# Sequential Mutations in a Minibinder Against an Actinomycetes STAS/SEC14 Domain

The target is a STAS/SEC14 domain-containing protein from Actinomycetes; the binder is an 81-residue minibinder.

Target sequence: MIEVVSTPDGLVSVWASGKVEKHEWEQVTDSVNGAMSQHGQVSLYADLSDLESMSPGAILEDVRFSLKSLTDLNRLGRVAVVTDSTLTEKATAASSRVFSDLDAKVFGQDEAAEARRWVQLERTEGL

Starting binder sequence: SGGEREALRREIRRLERVLGMYGRLVDFLEDYVAELRARPDAGSPKTQAAIALTQREIAEAKRMMVDLRREIRELKRRLAA

The predicted pose of the binder on its target:
Amino acid sequence: MIEVVSTPDGLVSVWASGKVEKHEWEQVTDSVNGAMSQHGQVSLYADLSDLESMSPGAILEDVRFSLKSLTDLNRLGRVAVVTDSTLTEKATAASSRVFSDLDAKVFGQDEAAEARRWVQLERTEGL
Amino acid sequence: SGGEREALRREIRRLERVLGMYGRLVDFLEDYVAELRARPDAGSPKTQAAIALTQREIAEAKRMMVDLRREIRELKRRLAA
Repeated sequence: MIEVVSTPDGLVSVWASGKVEKHEWEQVTDSVNGAMSQHGQVSLYADLSDLESMSPGAILEDVRFSLKSLTDLNRLGRVAVVTDSTLTEKATAASSRVFSDLDAKVFGQDEAAEARRWVQLERTEGL
Repeated sequence: SGGEREALRREIRRLERVLGMYGRLVDFLEDYVAELRARPDAGSPKTQAAIALTQREIAEAKRMMVDLRREIRELKRRLAA
């Protein structure tokens, strides 16, 4: 299951638990595309730490495929992905390969506040 | 009845995980509101509108959490019966 929240300054946040179905991933991309039509540039905060039975690499590949389907990838600002803290090292290692063409960073759950600040730095311009 | 009890335990664990996710979502949005209030332009109509919109999202997430806690309590009663 997935929850998507769009804040008025062009930050989209995503919160996932258990299994995420294909139409739920499409909900994320629809929300980001909608926000990009309103703000010019959109940043993404994704807490994926409660996803079941997925390797860090598989999670990041799913995020990448979803983001590559966006209407205008040039409008995508920073992407912060929060993972289970026990998986952060493996997810960080995979992220350099998977996200090589995105301004993206992986954080553990214990780094959530840092992730929020990091992703928001791009969002203070043009407000 | 044993299969039913295991299904109840599984559903309770699933809902408790979703409840935790909403808790983190609320924490994130409350921190965001605090940051908006600390901005030099906090008194501006744009920043106040952002605060009000974000507070509505927080209130909705908290309503979901109330409903989840109620459902978890009901399933726990059934498990104990």

Every structure and every binding outcome reported here is computed by structure prediction; none has been measured.

1. The first mutation, L53V, shortens a hydrophobic side chain on the binder's second helix. Leu53 makes no steady contact with the target. Scored by prediction, the L53V variant is beneficial, and Val53 is carried forward into the baseline. Val53 makes no steady target contact either, so the contacts do not explain the gain.

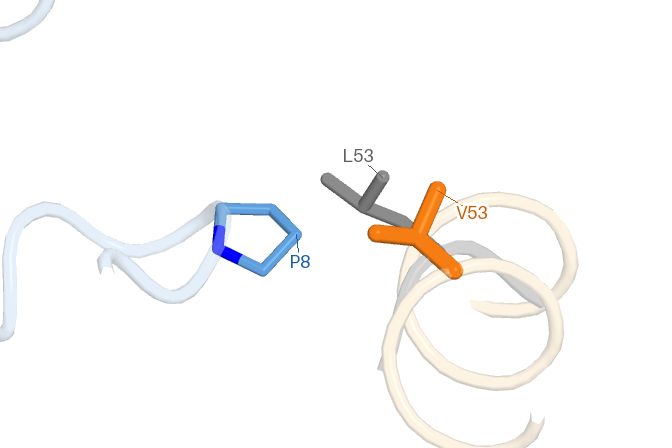
Close-up of L53V, with the old side chain in gray, the new one in orange and target residue Pro8 in blue. Each close-up shows one of several predicted models, with close polar atoms joined by dashes; a bond that most other predictions lack is treated as absent in the text.

2. The next variant, V18M + R39A, changes two separate sites. On the first helix, binder Val18 lightly touches target Ser17; in the loop after it, binder Arg39 forms a salt bridge with target Asp9. Introduce both mutations and the prediction is a decline in binding, so the baseline stands. Met18 now packs against target Met1, but Ala39 reaches nothing steadily, and binder Asp31 loses its packing on target Arg116. Alanine has no charge to pair with Asp9, which may contribute, though the two mutations are not separated here.

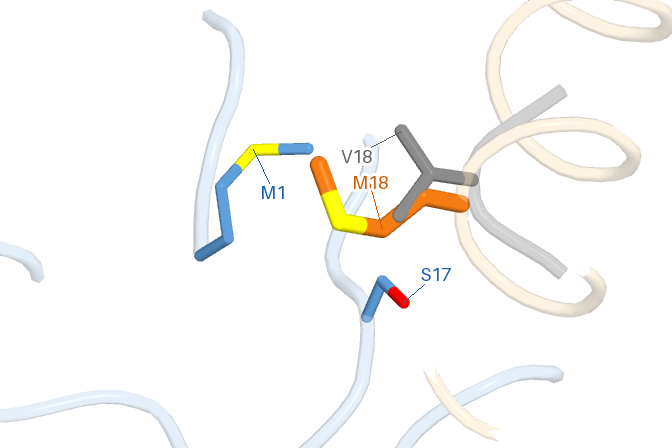
Close-up of V18M, with target residues Met1 and Ser17.

3. The F28V + L29W variant alters neighboring positions on the first helix. Binder Phe28 packs against target Leu11, Ser13, Trp15, Tyr45 and Arg116, while binder Leu29 makes only light contact with target Val5 and Thr7. Judged against the baseline, the variant's predicted hold on the target is much looser, and neither mutation is kept. The model gives no reliable placement for the new side chains, so their contacts cannot be read. Valine offers far less surface than phenylalanine to a largely hydrophobic site, a possible cause, but Trp29 may be equally responsible.

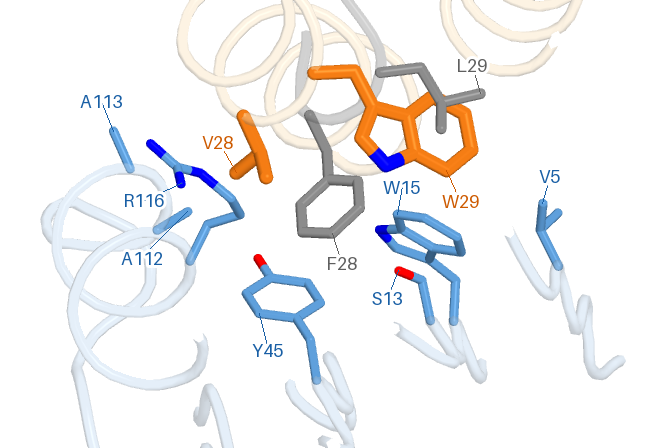
Close-up of F28V + L29W, with target residues including Val5, Trp15, Tyr45 and Arg116.

4. R24Q replaces a charged residue on the first helix with a neutral one. Binder Arg24 forms salt bridges with target Asp47 and Asp50 and a hydrogen bond with target Ser49. The predicted effect of R24Q on binding is strongly negative, and Arg24 stays in the baseline. No dependable pose emerges for Gln24. The likely reason is charge: glutamine is polar but cannot form a salt bridge with either aspartate.

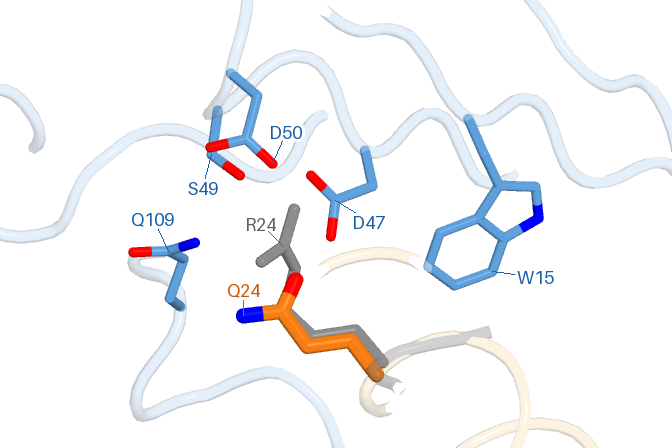
Close-up of R24Q laid onto the earlier design's pose, with target residues including Asp47, Ser49 and Asp50.

5. A7E + E57M pairs a mutation near the start of the first helix with one on the second. Binder Ala7 has no steady target contact, and binder Glu57 only grazes target Val5. Predicted binding strength for this variant seems far lower than for the baseline, which is retained. The modelled interface is too uncertain to assign contacts to Glu7 or Met57. The old contacts are too slight to account for so large a loss, and the pair does not show which mutation matters.

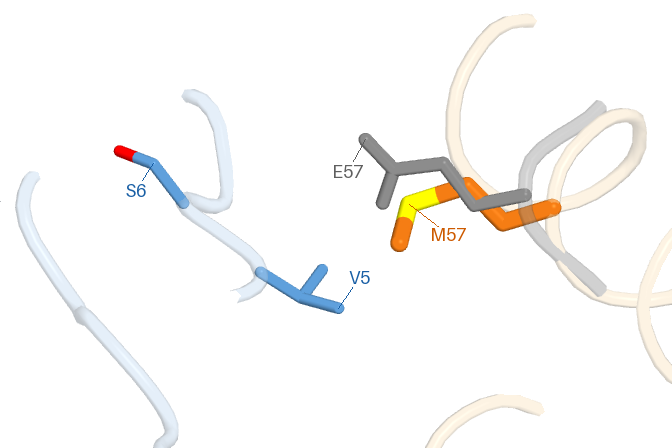
Close-up of E57M laid onto the earlier design's pose, with target residues Val5 and Ser6.

6. L25F exchanges one hydrophobic side chain for a larger, aromatic one. Binder Leu25, on the first helix, packs against target Trp15. Carrying L25F, the binder is expected to form a much weaker interaction with the target than the baseline does, and Leu25 remains. Phe25 has no trustworthy modelled position. Its hydrophobic character is preserved, so the added bulk or rigid ring may be what fits poorly.

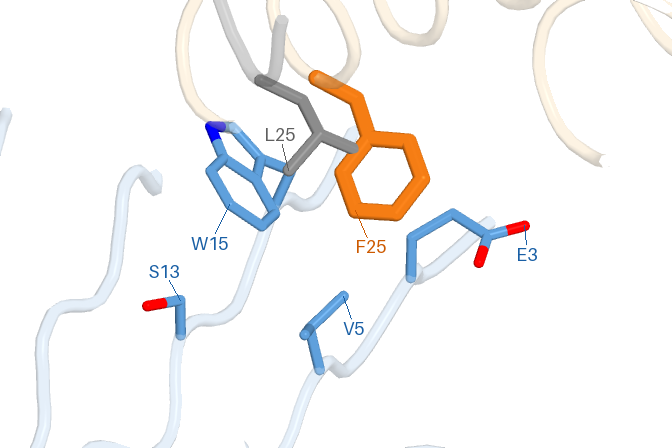
Close-up of L25F, with target residues Glu3, Val5, Ser13 and Trp15.

7. M21Y also introduces an aromatic ring on the first helix. Binder Met21 packs against target Met1, Glu3, Trp15 and Ala16. Scored by prediction, the M21Y variant is severely detrimental, and Met21 is kept. The model does not settle on a credible arrangement for Tyr21. Methionine is flexible and nonpolar, whereas tyrosine is rigid and carries a polar hydroxyl, which may suit this surface less well.

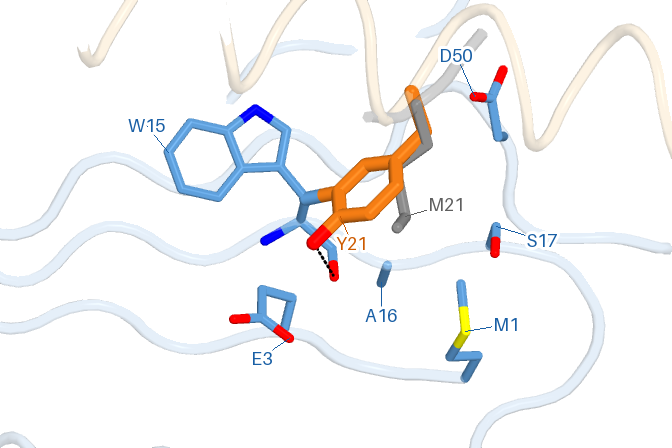
Close-up of M21Y, with target residues including Met1, Glu3, Trp15 and Ala16.

8. E57F returns to the second helix and tests one position alone. Binder Glu57 lightly touches target Val5. Introduce E57F and the prediction is a large decline in binding; the baseline is unchanged. Phe57 cannot be placed with confidence. A hydrophobic ring might be expected to suit a valine, so the known contact does not explain the result. It does show that replacing Glu57 can be costly even though its visible contact is slight.

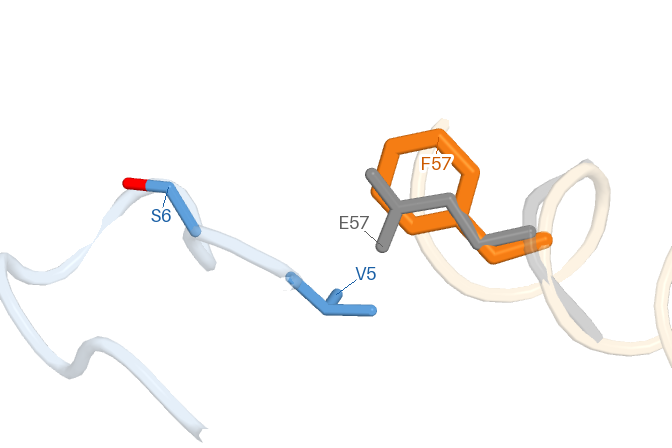
Close-up of E57F laid onto the earlier design's pose, with target residues Val5 and Ser6.

9. M21Y + Y22R combines the earlier tyrosine mutation with a new charge beside it. Binder Met21 packs against target Met1, Glu3, Trp15 and Ala16; binder Tyr22 packs on target Glu3 and hydrogen-bonds to it. Judged against the baseline, the double variant's predicted hold is much looser, and both mutations are dropped. Yet Tyr21 packs against Met1, Glu3, Trp15 and Ser17 and hydrogen-bonds to Glu3, while Arg22 forms a salt bridge with Glu3. These contacts look favorable and do not explain the loss. The earlier M21Y result makes Tyr21 a plausible contributor, but Arg22 is never tested alone.

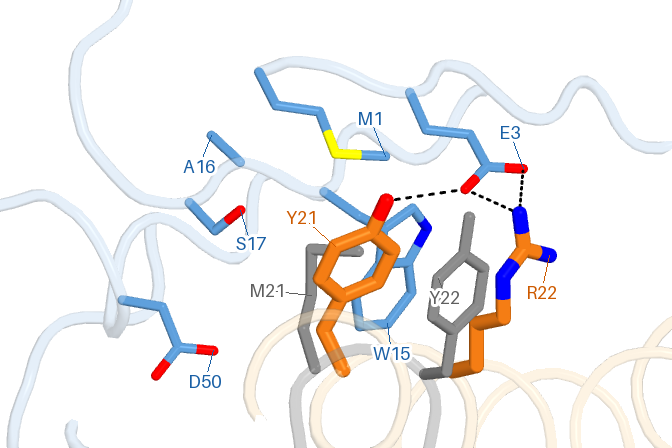
Close-up of M21Y + Y22R, with target residues including Met1, Glu3, Trp15 and Ser17.

10. G20R + Y32Q places a long, charged side chain where there was none and replaces an aromatic residue with a polar one. Binder Gly20 has no steady target contact. Binder Tyr32 packs on target Thr7 and Asp9 and hydrogen-bonds to Asp9. The predicted effect of the pair on binding is positive, and both Arg20 and Gln32 join the baseline. Arg20 lightly touches target Asp50, while Gln32 hydrogen-bonds to target Asp9, Arg116 and Gln120. Polar Gln32 may suit these polar neighbors, but the gain cannot be divided between the two mutations.

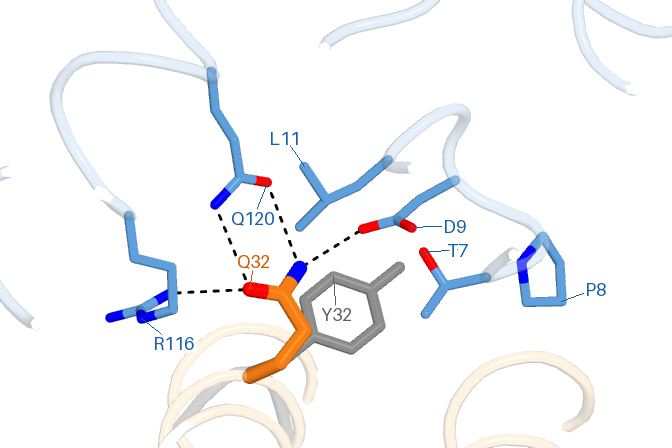
Close-up of Y32Q, with target residues including Asp9, Arg116 and Gln120.

11. R24N revisits the position that faces the target's acidic pair. Binder Arg24 still forms salt bridges with target Asp47 and Asp50 and a hydrogen bond with Ser49. Predicted binding strength for the R24N variant seems lower than for the baseline, so Arg24 remains. Asn24 packs on target Trp15 instead, and binder Arg20 gains a salt bridge with Asp50. As with glutamine, the probable problem is the missing positive charge, which Arg20 does not appear to replace fully.

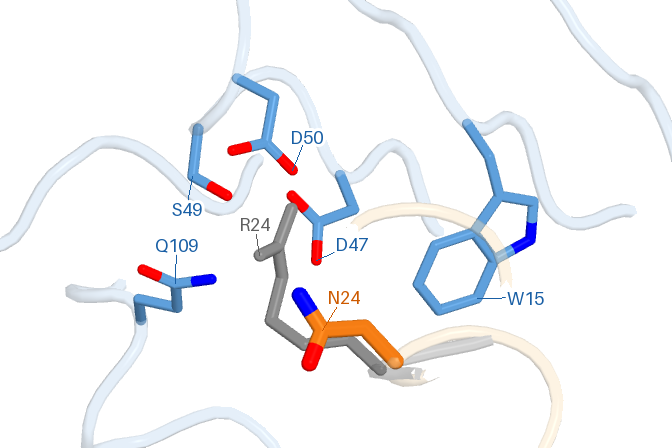
Close-up of R24N, with target residues including Trp15, Asp47, Ser49 and Asp50.

12. R39L tests the loop arginine by itself. Binder Arg39 forms a salt bridge with target Asp9. Carrying R39L, the binder is predicted to interact with the target more weakly than the baseline does, and the mutation is not kept. Leu39 makes no steady contact. Leucine retains bulk but has no charge, so the lost pairing with Asp9 is the likely reason.

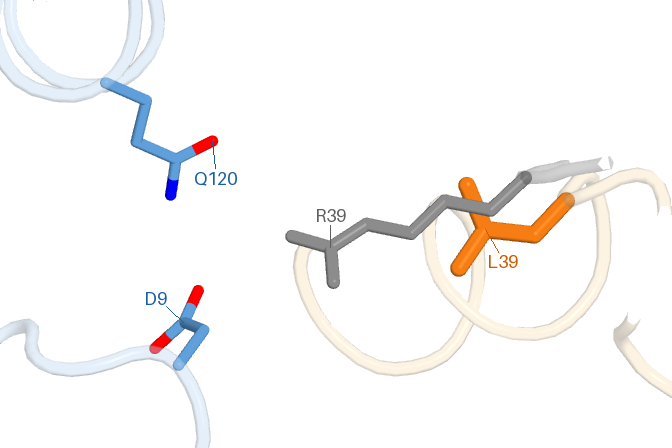
Close-up of R39L, with target residues Asp9 and Gln120.

13. V18Y enlarges a side chain on the first helix. Binder Val18 packs against target Met1. Scored by prediction, the V18Y variant is inconsequential, and Val18 stays in the baseline. Tyr18 keeps the packing on Met1 and adds target Ser17. The extra surface apparently brings little net benefit, although the site accommodates an aromatic ring.

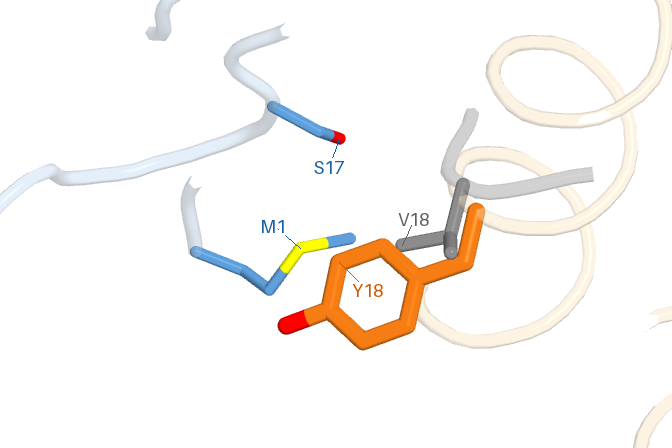
Close-up of V18Y, with target residues Met1 and Ser17.

14. Y22K replaces an aromatic side chain with a positively charged one. Binder Tyr22 packs on target Glu3 and hydrogen-bonds to it. Introduce Y22K and the prediction shows no real shift in binding; Tyr22 is retained. Lys22 forms a salt bridge with Glu3. Elsewhere, binder Arg17 packs on target Glu52, Arg20 forms a salt bridge with Asp50, and the backbone of Phe28 hydrogen-bonds to Arg116. Against this, Gln32 loses its hydrogen bonds to Asp9 and Gln120, and Val53 loses packing on Pro8. These gains and losses may offset one another.

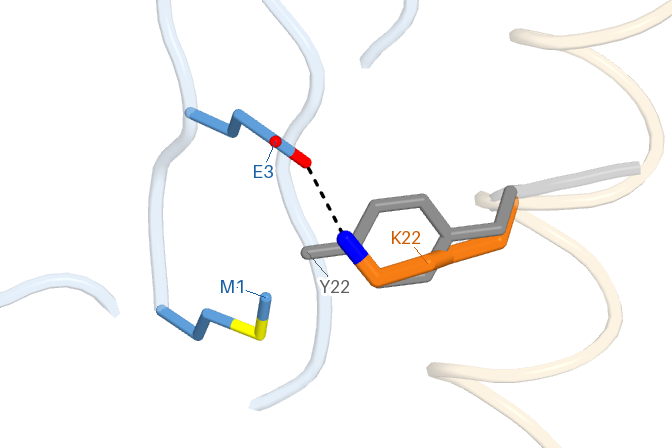
Close-up of Y22K, with target residues Met1 and Glu3.

15. L36E puts a negative charge near the end of the first helix. Binder Leu36 only brushes target Asp9. Judged against the baseline, the variant's predicted hold is looser, and Leu36 stays. Glu36 sits close to Asp9, and Gln32 loses its hydrogen bond to that same aspartate, while Arg20 gains a salt bridge with Asp50. Repulsion between the two negative charges at Asp9 is the likely reason.

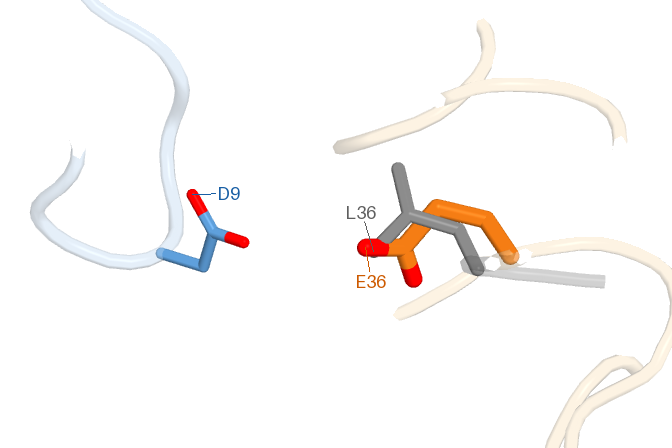
Close-up of L36E, with target residue Asp9.

16. E35S trades a charged side chain for a small polar one. Binder Glu35 forms a salt bridge with target Arg116 and a hydrogen bond with target Gln120. The predicted effect of E35S on binding is roughly neutral, and Glu35 remains in the baseline. Ser35 hydrogen-bonds to Arg116, and Arg20 gains a salt bridge with Asp50. The polar link to Arg116 that survives may help offset the lost charge pairing.

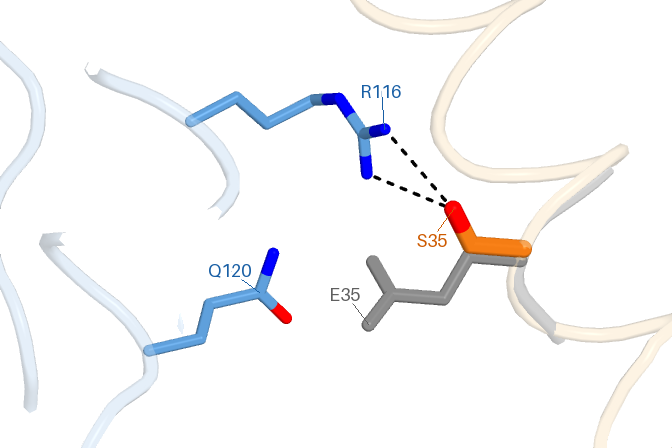
Close-up of E35S, with target residues Arg116 and Gln120.

17. L25E replaces a hydrophobic residue at the center of the first helix's contact face with an acidic one. Binder Leu25 packs on target Val5 and Trp15. Predicted binding strength for the L25E variant seems far lower than for the baseline, which is kept. Glu25 still packs on Trp15 but lies near target Glu3, and the whole pose shifts. Val18 loses Met1, Phe28 loses Ser13 and Asp31 loses Arg116. Repulsion between Glu25 and Glu3 is a reasonable explanation.

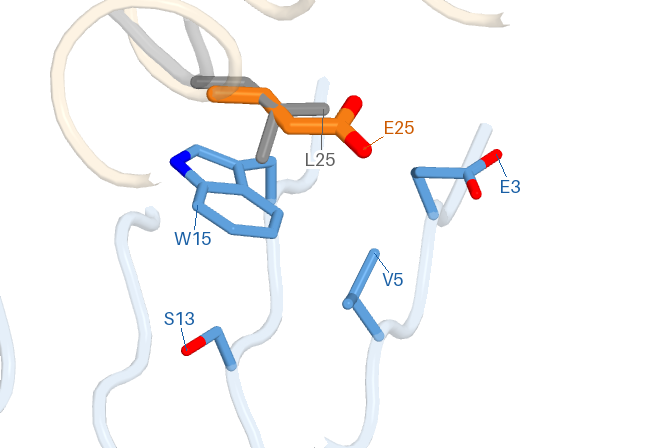
Close-up of L25E, with target residues Glu3, Val5, Ser13 and Trp15.

18. L25K places the opposite charge at the same position. Binder Leu25 again starts from packing on target Val5 and Trp15. Carrying L25K, the binder is predicted to form a stronger interaction with the target than the baseline does, and Lys25 is carried forward. Lys25 packs on Glu3 and Trp15 and forms a salt bridge with Glu3. Arg17 gains packing on Asp50, Leu29 on Trp15 and Lys46 on Pro8, while Gln32 loses its hydrogen bond to Asp9. The attraction between Lys25 and Glu3 probably contributes, in keeping with the opposite result for glutamate.

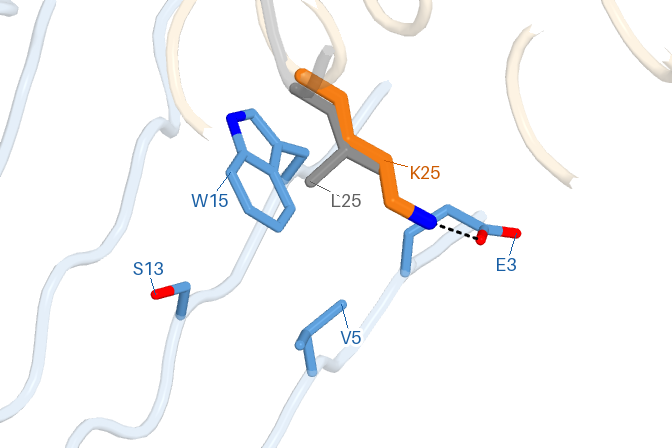
Close-up of L25K, with target residues Glu3, Val5, Ser13 and Trp15.

The L25K variant is the best design overall. It carries L53V, G20R, Y32Q and L25K, and its predicted binding is far better than that of the starting design.

Final binder sequence: SGGEREALRREIRRLERVLRMYGRKVDFLEDQVAELRARPDAGSPKTQAAIAVTQREIAEAKRMMVDLRREIRELKRRLAA

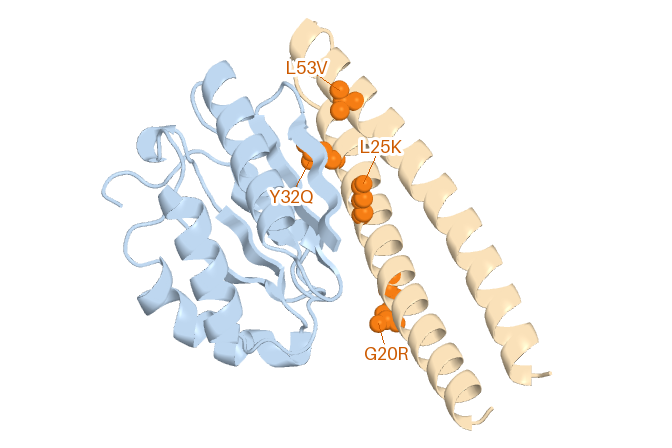
The whole final complex, with the target in pale blue, the binder in pale orange and the side chains that differ from the start shown as orange spheres.

**What this target wants from a binder**

The predictions favor a first helix that matches positive charge to the target's acidic residues. Arg24 is the clearest case: it serves Asp47 and Asp50, and neither neutral replacement holds up. Position 25 favors lysine, which can both pack on Trp15 and pair with Glu3; phenylalanine and glutamate are both predicted to be much worse there. In the loop, Arg39 suits Asp9. Leucine alone weakens predicted binding, and alanine does so in combination with V18M.

Between these charges, the interface needs well-fitted hydrophobic packing. Met21 is favored against Met1, Trp15 and Ala16, and tyrosine there fails both alone and with Y22R. Phe28 fills a site lined by Leu11, Trp15 and Tyr45, but its importance remains uncertain because it is changed only together with Leu29. Around Arg116 and Gln120, polar side chains such as Gln32 and Glu35 fit well, although serine is tolerated at position 35.

Some positions are forgiving: 18 accepts tyrosine and 22 accepts lysine with little predicted change. Glu57 is best left alone, since phenylalanine is strongly disfavored there for reasons the contacts do not reveal. Val53 is favored over leucine, also without a clear contact-based reason. Above all, the predictions advise against placing negative charge near Glu3 or Asp9, and against assuming that a larger side chain, or a longer list of contacts, means tighter binding.